# Reading a minibinder interface, mutation by mutation

Our target was the AP-5 complex subunit sigma-1-like protein from Branchiostoma.

Target sequence: MVRSVIIQTVTPGPCRVLYAQMYGCAGDQTGSLAQTAARGRQKEQVATVARQVQSECSFQQHCAAADPVGEEVRRHLSQEGAVVPQTGIFQMPPGEPFGTKVFTVWQTAANCGLALVCENHENRQQAAATLSQIFRLLRQHLRVLTQPEEVLQKADRVAAILHHFLPQGQLLFLNSRAVRHKEKELELMLSGK

Starting minibinder: SYDKELFEKYLKLSFEEAKKIFLEAVKNGDENSLKQLARVGDEKGWNFVDALLKEDATKSEIVLVLRIYIDVSPNFLYYQEKLTEKIRELN

This is the structural model for those sequences.
């Protein structure tokens, strides 16, 4: 399953979480002290992933800046209004911040980043495909590339997208027809039908 | 950013005094006061978000409070859920 979904700002500027979701941590009834500690761990988990995505994105940008051919291509595409996304994957060993081995797939475009933190047994290609799907929907329904703060203003739309395309943190394998069907269901939900 | 002097000042307040200052800070967009009061609320077990939701808060006020709690609160997932539902109602 997916353990966490994180939407954040990325470079340039400070790393700021705009929305997060955690999955599979429900049902700990050991008391208020245990709940407080668990919530503190969840906050630290989200913050640690967000900082690492920022660092990975910045590193890729520095490597790209050292390649004059790639830099010229990127400048040309930006002048034509094309947004060039960055993507990556990293692993986190058992212990911190998740206790178990997890991997994170991430994608950024302009100043907006999206990450899925997945259990180690999950399929990397399926996770990356789901990540790209969710990011495409965020770009379609929100102005995340120009106004990433709109994630806060339309947090209800973010929740709806995740509910339909990452239900209970489960990675879905969808063909094009199934994707279009879910997109229509999402549109009906967002219109209040 | 952490403002220790303001945090300690607000920590000495009663719930009703702190709630009044919180609701006023929301209307004025006073982010520093909101950050410290969110931290005080977490320390004391006070739910300023429930107080806000009983008011006729604007969408921009709800979004401001959502941003503050995501930034500073260990309980932000709980508050994010409540505030997101309010945003849905206002949209």
């Amino acid at each position: 399953m997916v353990r966490s979904v994180i939407i954040q700002t990325v470079t340039p500027g400070p790393c700021r979480v705009l929305y997060a979701q955690m999955y599979g941590c429900a049902g700990d009834q050991t008391g208020s002290l245990a709940q407080t500690a668990a919530r503190g761990r969840q906050k630290e988990q989200v913050a640690t992933v967000a900082r690492q995505v920022q660092s990975e994105c910045s590193f890729q940008q520095h490597c790209a800046a050292a390649d004059p051919v790639g830099e010229e291509v990127r400048r040309h595409l930006s002048q034509e209004g094309a947004v060039v996304p960055q993507t990556g994957i990293f692993q986190m060993p058992p212990g911190e911040p998740f206790g178990t081995k997890v991997f994170t797939v991430w994608q950024t475009a302009a100043n907006c980043g999206l990450a899925l933190v997945c259990e180690n047994h999950e399929n990397r290609q399926q996770a990356a495909a789901t990540l790209s799907q969710i990011f495409r929907l965020l770009r379609q329904h929100l102005r995340v590339l120009t106004q990433p703060e709109e994630v806060l203003q339309k947090a209800d739309r973010v929740a709806a997208i995740l509910h339909h395309f990452l239900p209970q943190g489960q990675l879905l394998f969808l063909n094009s027809r199934a994707v279009r069907h879910k997109e229509k269901e999402l549109e009906l939900m967002l219109s209040g039908k | 950013s952490y403002d220790k002097e303001l945090f300690e000042k607000y920590l000495k307040l009663s719930f009703e005094e702190a709630k009044k200052i919180f609701l006023e800070a929301v209307k004025n967009g006073d982010e520093n006061s909101l950050k410290q009061l969110a931290r005080v609320g977490d320390e004391k077990g006070w739910n300023f978000v429930d107080a806000l939701l009983k008011e006729d808060a604007t969408k921009s006020e709800i979004v401001l409070v959502l941003r503050i709690y995501i930034d500073v609160s260990p309980n932000f997932l709980y508050y994010q859920e409540k505030l997101t539902e309010k945003i849905r109602e206002l949209n």

All the structures and binding outcomes that follow came from computation, and none from measurement.

## 1. E8N

We began with E8N, which was predicted to be strongly deleterious. Glu8, in the binder's first helix, had no lasting contact with the target, yet with asparagine there the binder could no longer be placed reliably. The contacts did not explain it, and we kept the starting design as the parent sequence.

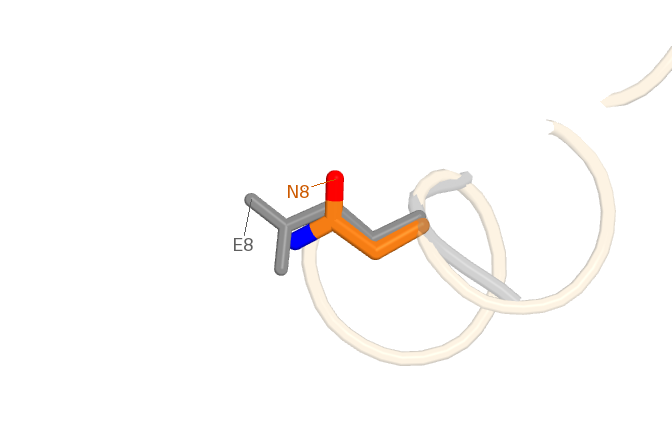
E8N overlaid on the parent's pose, with the old side chain gray and the new one orange; target residues, blue in these close-ups, are too distant to appear. Here and below, any dashes link polar atoms that lie close in one sampled model; only those that persist from model to model count as bonds in the text.

## 2. E55S

For E55S, the prediction was also strongly deleterious. Binder Glu55 sat in a loop with no regular partner on the target, and the serine mutant had no dependable binding mode. Here too a negative charge had gone, but no lost contact accounted for the result.

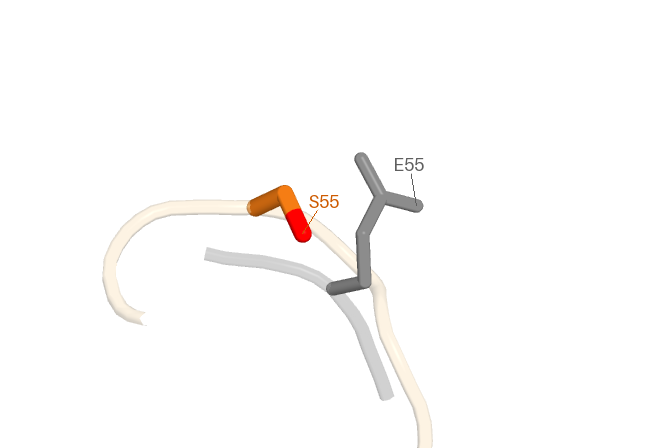
E55S overlaid on the parent's pose, with no target residue near enough to draw.

## 3. F76Q

F76Q was predicted to be highly deleterious. Phe76, in the binder's sixth helix, rested against target Ala20, Lys43 and Val46, where a strand meets a helix. The glutamine mutant gave no trustworthy pose. Two small nonpolar side chains and the hydrocarbon stem of a lysine make a good seat for an aromatic ring, and a polar amide probably could not fill it.

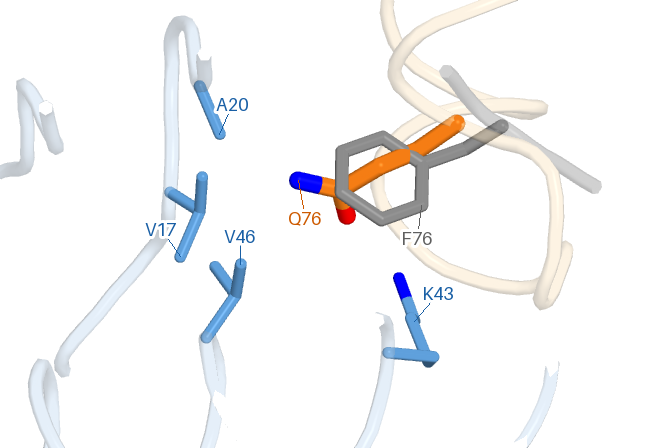
F76Q overlaid on the parent's pose, with target Val17, Ala20, Lys43 and Val46.

## 4. R67V/N75E

Together, R67V/N75E were predicted to be strongly deleterious. Arg67, in the binder's fifth helix, had leaned on target Leu152 and Arg16, despite sharing the latter's charge. Binder Asn75, in the following loop, had hydrogen-bonded to target Arg39.

On paper, removing a repulsion and offering glutamate to an arginine both look attractive. But the mutant's placement was uncertain, so the original packing or hydrogen bond may have mattered more. We could not tell which mutation was responsible.

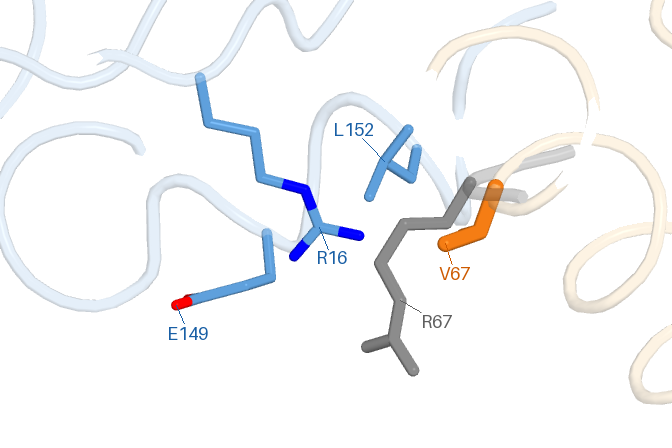
R67V with target Arg16, Glu149 and Leu152.

## 5. E8N/P74V

The pair E8N/P74V was predicted to be beneficial. Binder Asn8, like the glutamate before it, made no persistent target contact. In the loop between the binder's fifth and sixth helices, Pro74 had grazed target Arg39, Gly40 and Lys43, while Val74 grazed only Arg39 and Gly40. Binder Asp71 also lost its salt bridge to target Arg16.

Since E8N alone had fared badly, the comparison pointed to P74V, at least alongside Asn8. Replacing proline frees the backbone and might have let the loop settle, although the contacts showed no obvious gain. Both mutations entered the parent sequence.

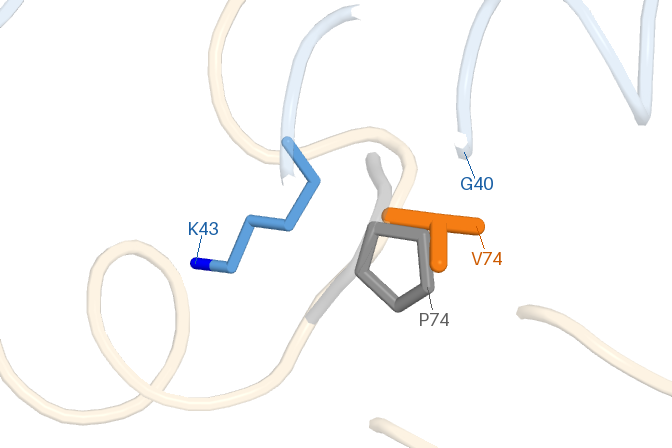
P74V with target Gly40 and Lys43.

## 6. V72S

With V72S, the predicted effect was severely deleterious. Val72, at the end of the binder's fifth helix, had only brushed target Lys43, but the serine mutant had no reliable pose. So light a contact hardly explained that. Perhaps the nonpolar valine supported the binder's own structure beside the interface loop.

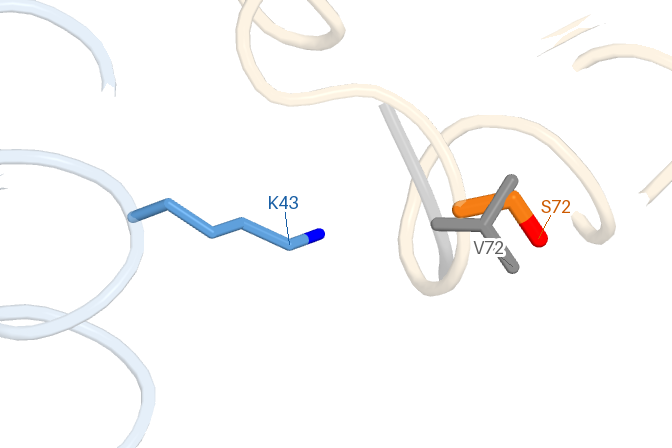
V72S overlaid on the parent's pose, with target Lys43.

## 7. V63I

V63I added just one carbon and was predicted to be strongly deleterious. Val63, in the binder's fifth helix, lay against Leu152 and Gln153 on a target helix. With isoleucine, no convincing complex emerged. The chemistry was nearly unchanged, so the likelier problem was a shortage of room.

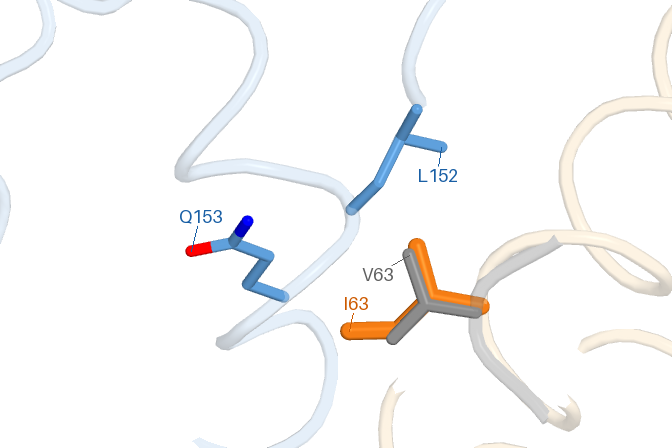
V63I overlaid on the parent's pose, with target Leu152 and Gln153.

## 8. V63L/F76M

The double mutant V63L/F76M was likewise predicted to be highly deleterious. The binder moved to a different pose. Its residue 63 left target Leu152 and Gln153 for target Val73 and His76, and its residue 76 left target Ala20, Lys43 and Val46 for target Pro85.

Both replacements were hydrophobic, which suggested that the original site also demanded the right shapes. Either mutation could have caused the move, and the parent sequence stayed as it was.

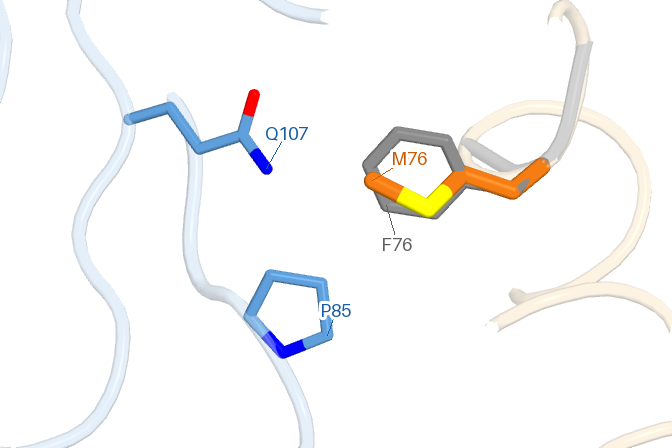
F76M with target Pro85 and Gln107, the parent binder overlaid on the mutant's pose.

## 9. Q80I

A strongly deleterious effect was predicted for Q80I. Gln80, in the binder's sixth helix, had lain against target Tyr19 and hydrogen-bonded to the backbone of target Ala20. The mutant could not be positioned with confidence. An exposed strand backbone offers polar groups that glutamine can satisfy and isoleucine cannot, so losing that bond was a plausible cause.

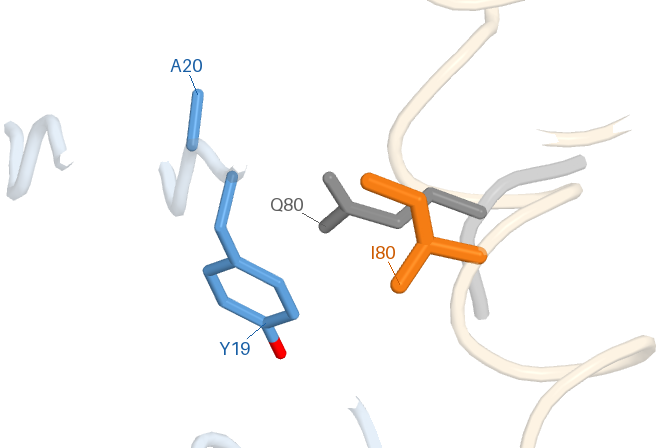
Q80I overlaid on the parent's pose, with target Tyr19 and Ala20.

## 10. K35A

K35A was predicted to be beneficial. Neither lysine nor alanine at this position, in the binder's third helix, held any contact with the target, so the interface offered no explanation. Alanine favors helices and may have steadied the fold. We carried the mutation forward.

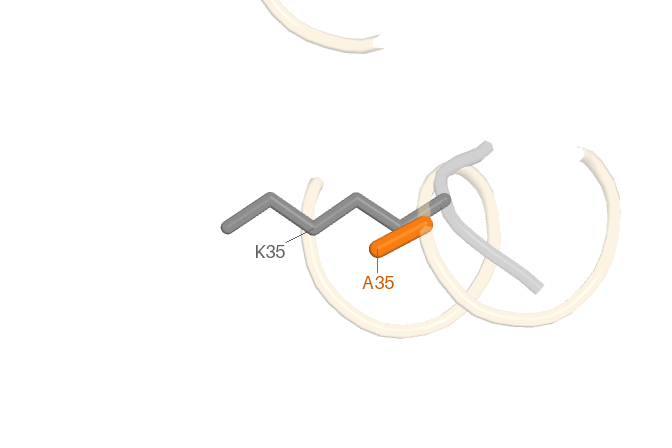
K35A, with no target residue close enough to show.

## 11. L66N

L66N was predicted to be strongly beneficial. Leu66, in the binder's fifth helix, had pressed against target Leu152, whereas Asn66 made no sustained contact. Meanwhile, Ile87 in the binder's sixth helix came to rest on target Asp156.

Why would giving up a hydrophobic contact help? One possibility was that the bulky leucine had kept the two helices from seating well against the target. Asn66 joined the parent sequence.

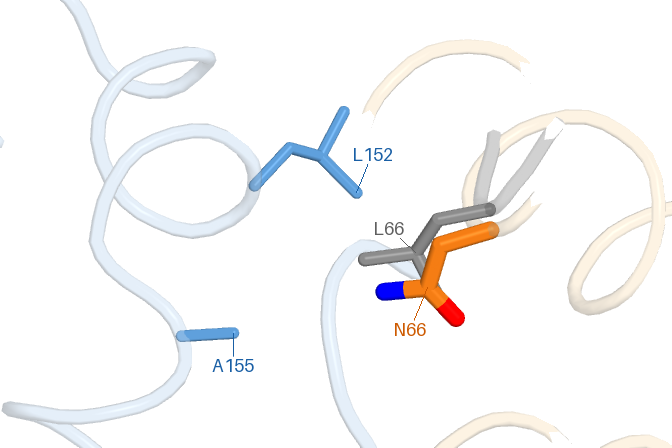
L66N with target Leu152 and Ala155.

## 12. Y69F

Removing a hydroxyl with Y69F was predicted to be neutral. Either ring at this position in the binder's fifth helix only skimmed target Lys43. Elsewhere, binder Asn75 lost its hydrogen bond to target Arg39, and binder Phe76 lost touch with target Ala20. Neither those contacts nor the hydroxyl seemed indispensable in this mutant. We retained tyrosine.

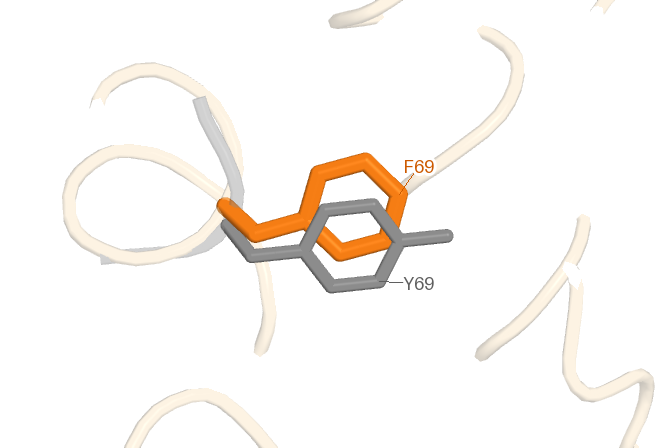
Y69F, with no target residue within drawing distance.

## 13. F76Q

On the updated parent sequence, F76Q was again predicted to be strongly deleterious. This time we had a pose to inspect. Binder Gln76 hydrogen-bonded to target Lys43, and binder Ser73 gained a backbone hydrogen bond to the same lysine. But the ring's packing against target Ala20, Lys43 and Val46 was gone. The new polar bonds apparently could not replace that nonpolar fit.

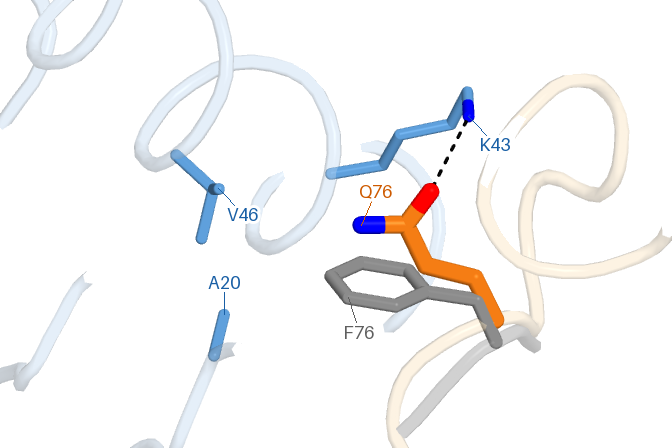
F76Q with target Ala20, Lys43 and Val46.

## 14. K59T

The prediction for K59T was neutral. In the starting design, Lys59 of the binder's fifth helix had hydrogen-bonded to the backbone of target Gln153, but in the current parent it only just reached that residue. Threonine made no lasting contact, and there was probably little left to lose. Lysine stayed.

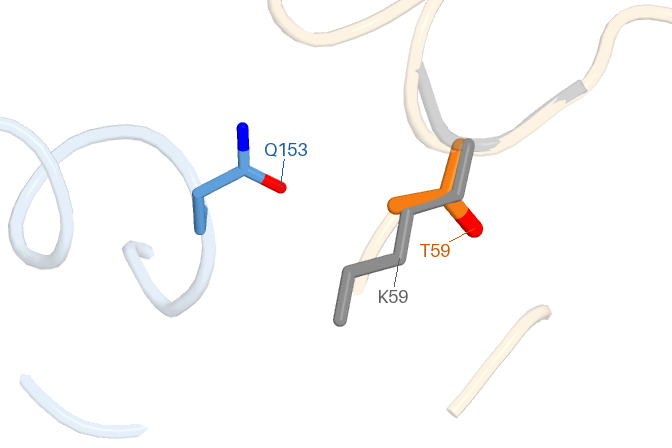
K59T with target Gln153.

## 15. L77H

L77H, too, was predicted to be neutral. Leu77, in the binder's sixth helix, had nestled against target Ala20, Met22 and Gln42. Histidine lay against target Gln21 and Met22 instead, hydrogen-bonding to Gln21 and to the backbone of Met22. Binder Phe76 also spread onto target Met22 and Gln42.

This looked like an even trade, with a polar ring finding partners along the strand while its neighbor took over some packing. We kept leucine.

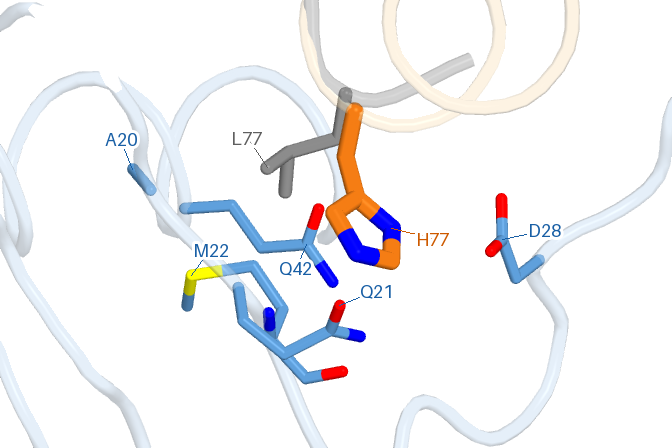
L77H with target Ala20, Gln21, Met22, Asp28 and Gln42.

## 16. V63A/L77F

V63A/L77F was predicted to be highly deleterious. Binder Ala63 still touched target Leu152 and Gln153, while binder Phe77 kept leucine's partners and added target Gln21 and Val46. Binder Asn66, Ile70 and Ile87 also gained contacts with target Leu152, Leu18 and Gln153, respectively.

More contacts, then, did not make a better design. Alanine may have underfilled its spot, or phenylalanine may have crowded its own; this mutant could not separate the two.

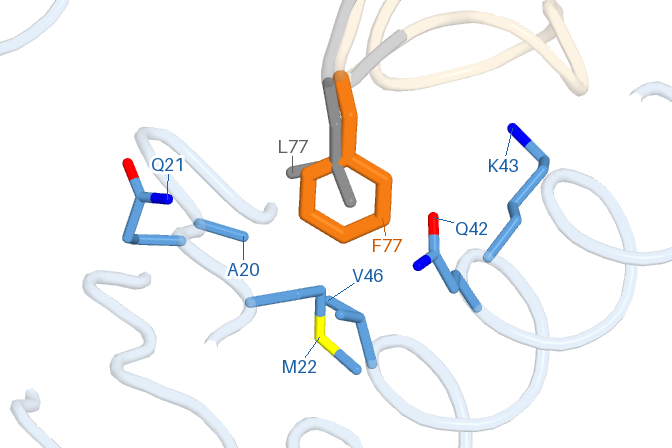
L77F with target Ala20, Gln21, Met22, Gln42, Lys43 and Val46.

## 17. D42E/L77F

For D42E/L77F, the predicted outcome was again strongly deleterious. Residue 42, in the binder's third helix, had no stable target contact as either acid. Binder Phe77 kept leucine's partners and extended to target Lys43 and Val46, while binder Phe76 lost its hold on Val46.

The large nonpolar ring may have intruded on its neighbor's seat, which the smaller histidine had not taken. L77F was common to both double mutants and so the natural suspect, but it was never tested alone.

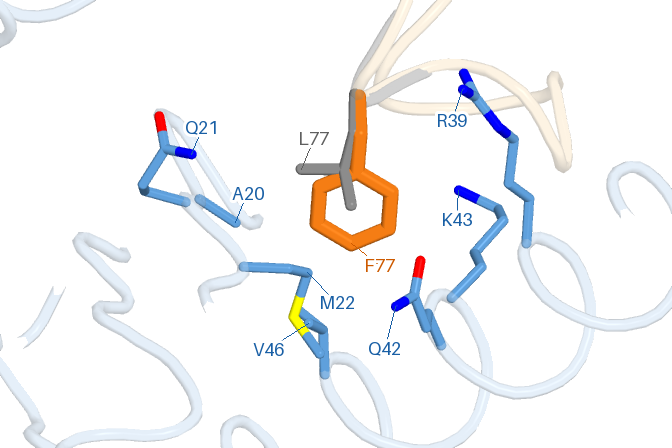
L77F with target Ala20, Gln21, Met22, Arg39, Gln42, Lys43 and Val46.

## 18. Y78S

Y78S was predicted to be neutral. Tyr78, in the binder's sixth helix, had rested on target Arg39, and serine gave up that contact. Aromatic rings often pair well with arginine, but this pairing seemed to contribute little. The parent sequence was unchanged.

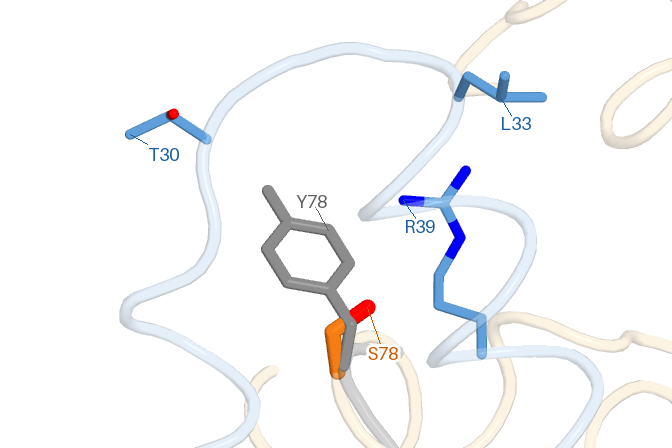
Y78S with target Thr30, Leu33 and Arg39.

## What the predictions favored

The best design carried E8N/K35A/L66N/P74V. It was predicted to be a large improvement on the start, with a confidently modelled interface.

Final minibinder: SYDKELFNKYLKLSFEEAKKIFLEAVKNGDENSLAQLARVGDEKGWNFVDALLKEDATKSEIVLVNRIYIDVSVNFLYYQEKLTEKIRELN

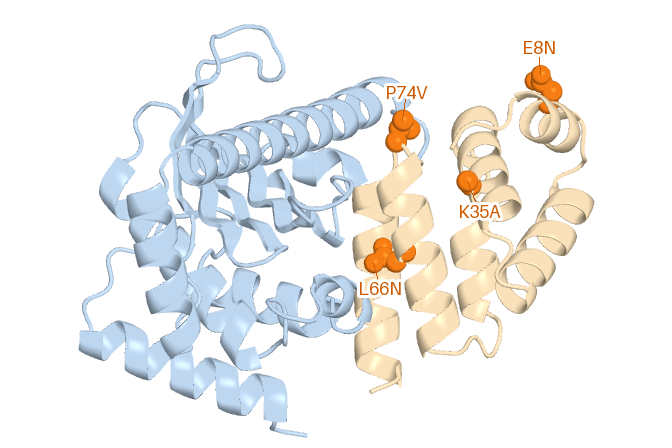
The final complex, with the target pale blue, the binder pale orange and side chains that differ from the start as orange spheres.

The binder's fifth and sixth helices and their connecting loop carried the interface. The predictions favored phenylalanine at binder position 76, against target Ala20, Lys43 and Val46, and glutamine at 80, bonded to the backbone of target Ala20. Position 77 accepted leucine or histidine. Near target Leu152, they favored a compact valine at 63 and asparagine over leucine at 66. Valine was preferred at 72 and, alongside Asn8, at 74, next to target Gly40.

Binder Ile70 lay against target Val17, and binder Thr84, Ile87, Arg88 and Asn91 gathered around target Asp156, though none of these was varied. Binder Arg67 and Asn75, facing target Leu152 and Arg39, were best left in place, having been changed only together. Positions 59, 69 and 78 tolerated the substitutions tried. Away from the interface, Ala35 and Glu55 were favored for reasons the contacts did not reveal.

The predictions argued against extra bulk at 63, glutamine at 76, serine at 72, a nonpolar replacement at 80 and, more tentatively, phenylalanine at 77. Above all, they favored side chains that fitted the target's surface over ones that merely touched more of it.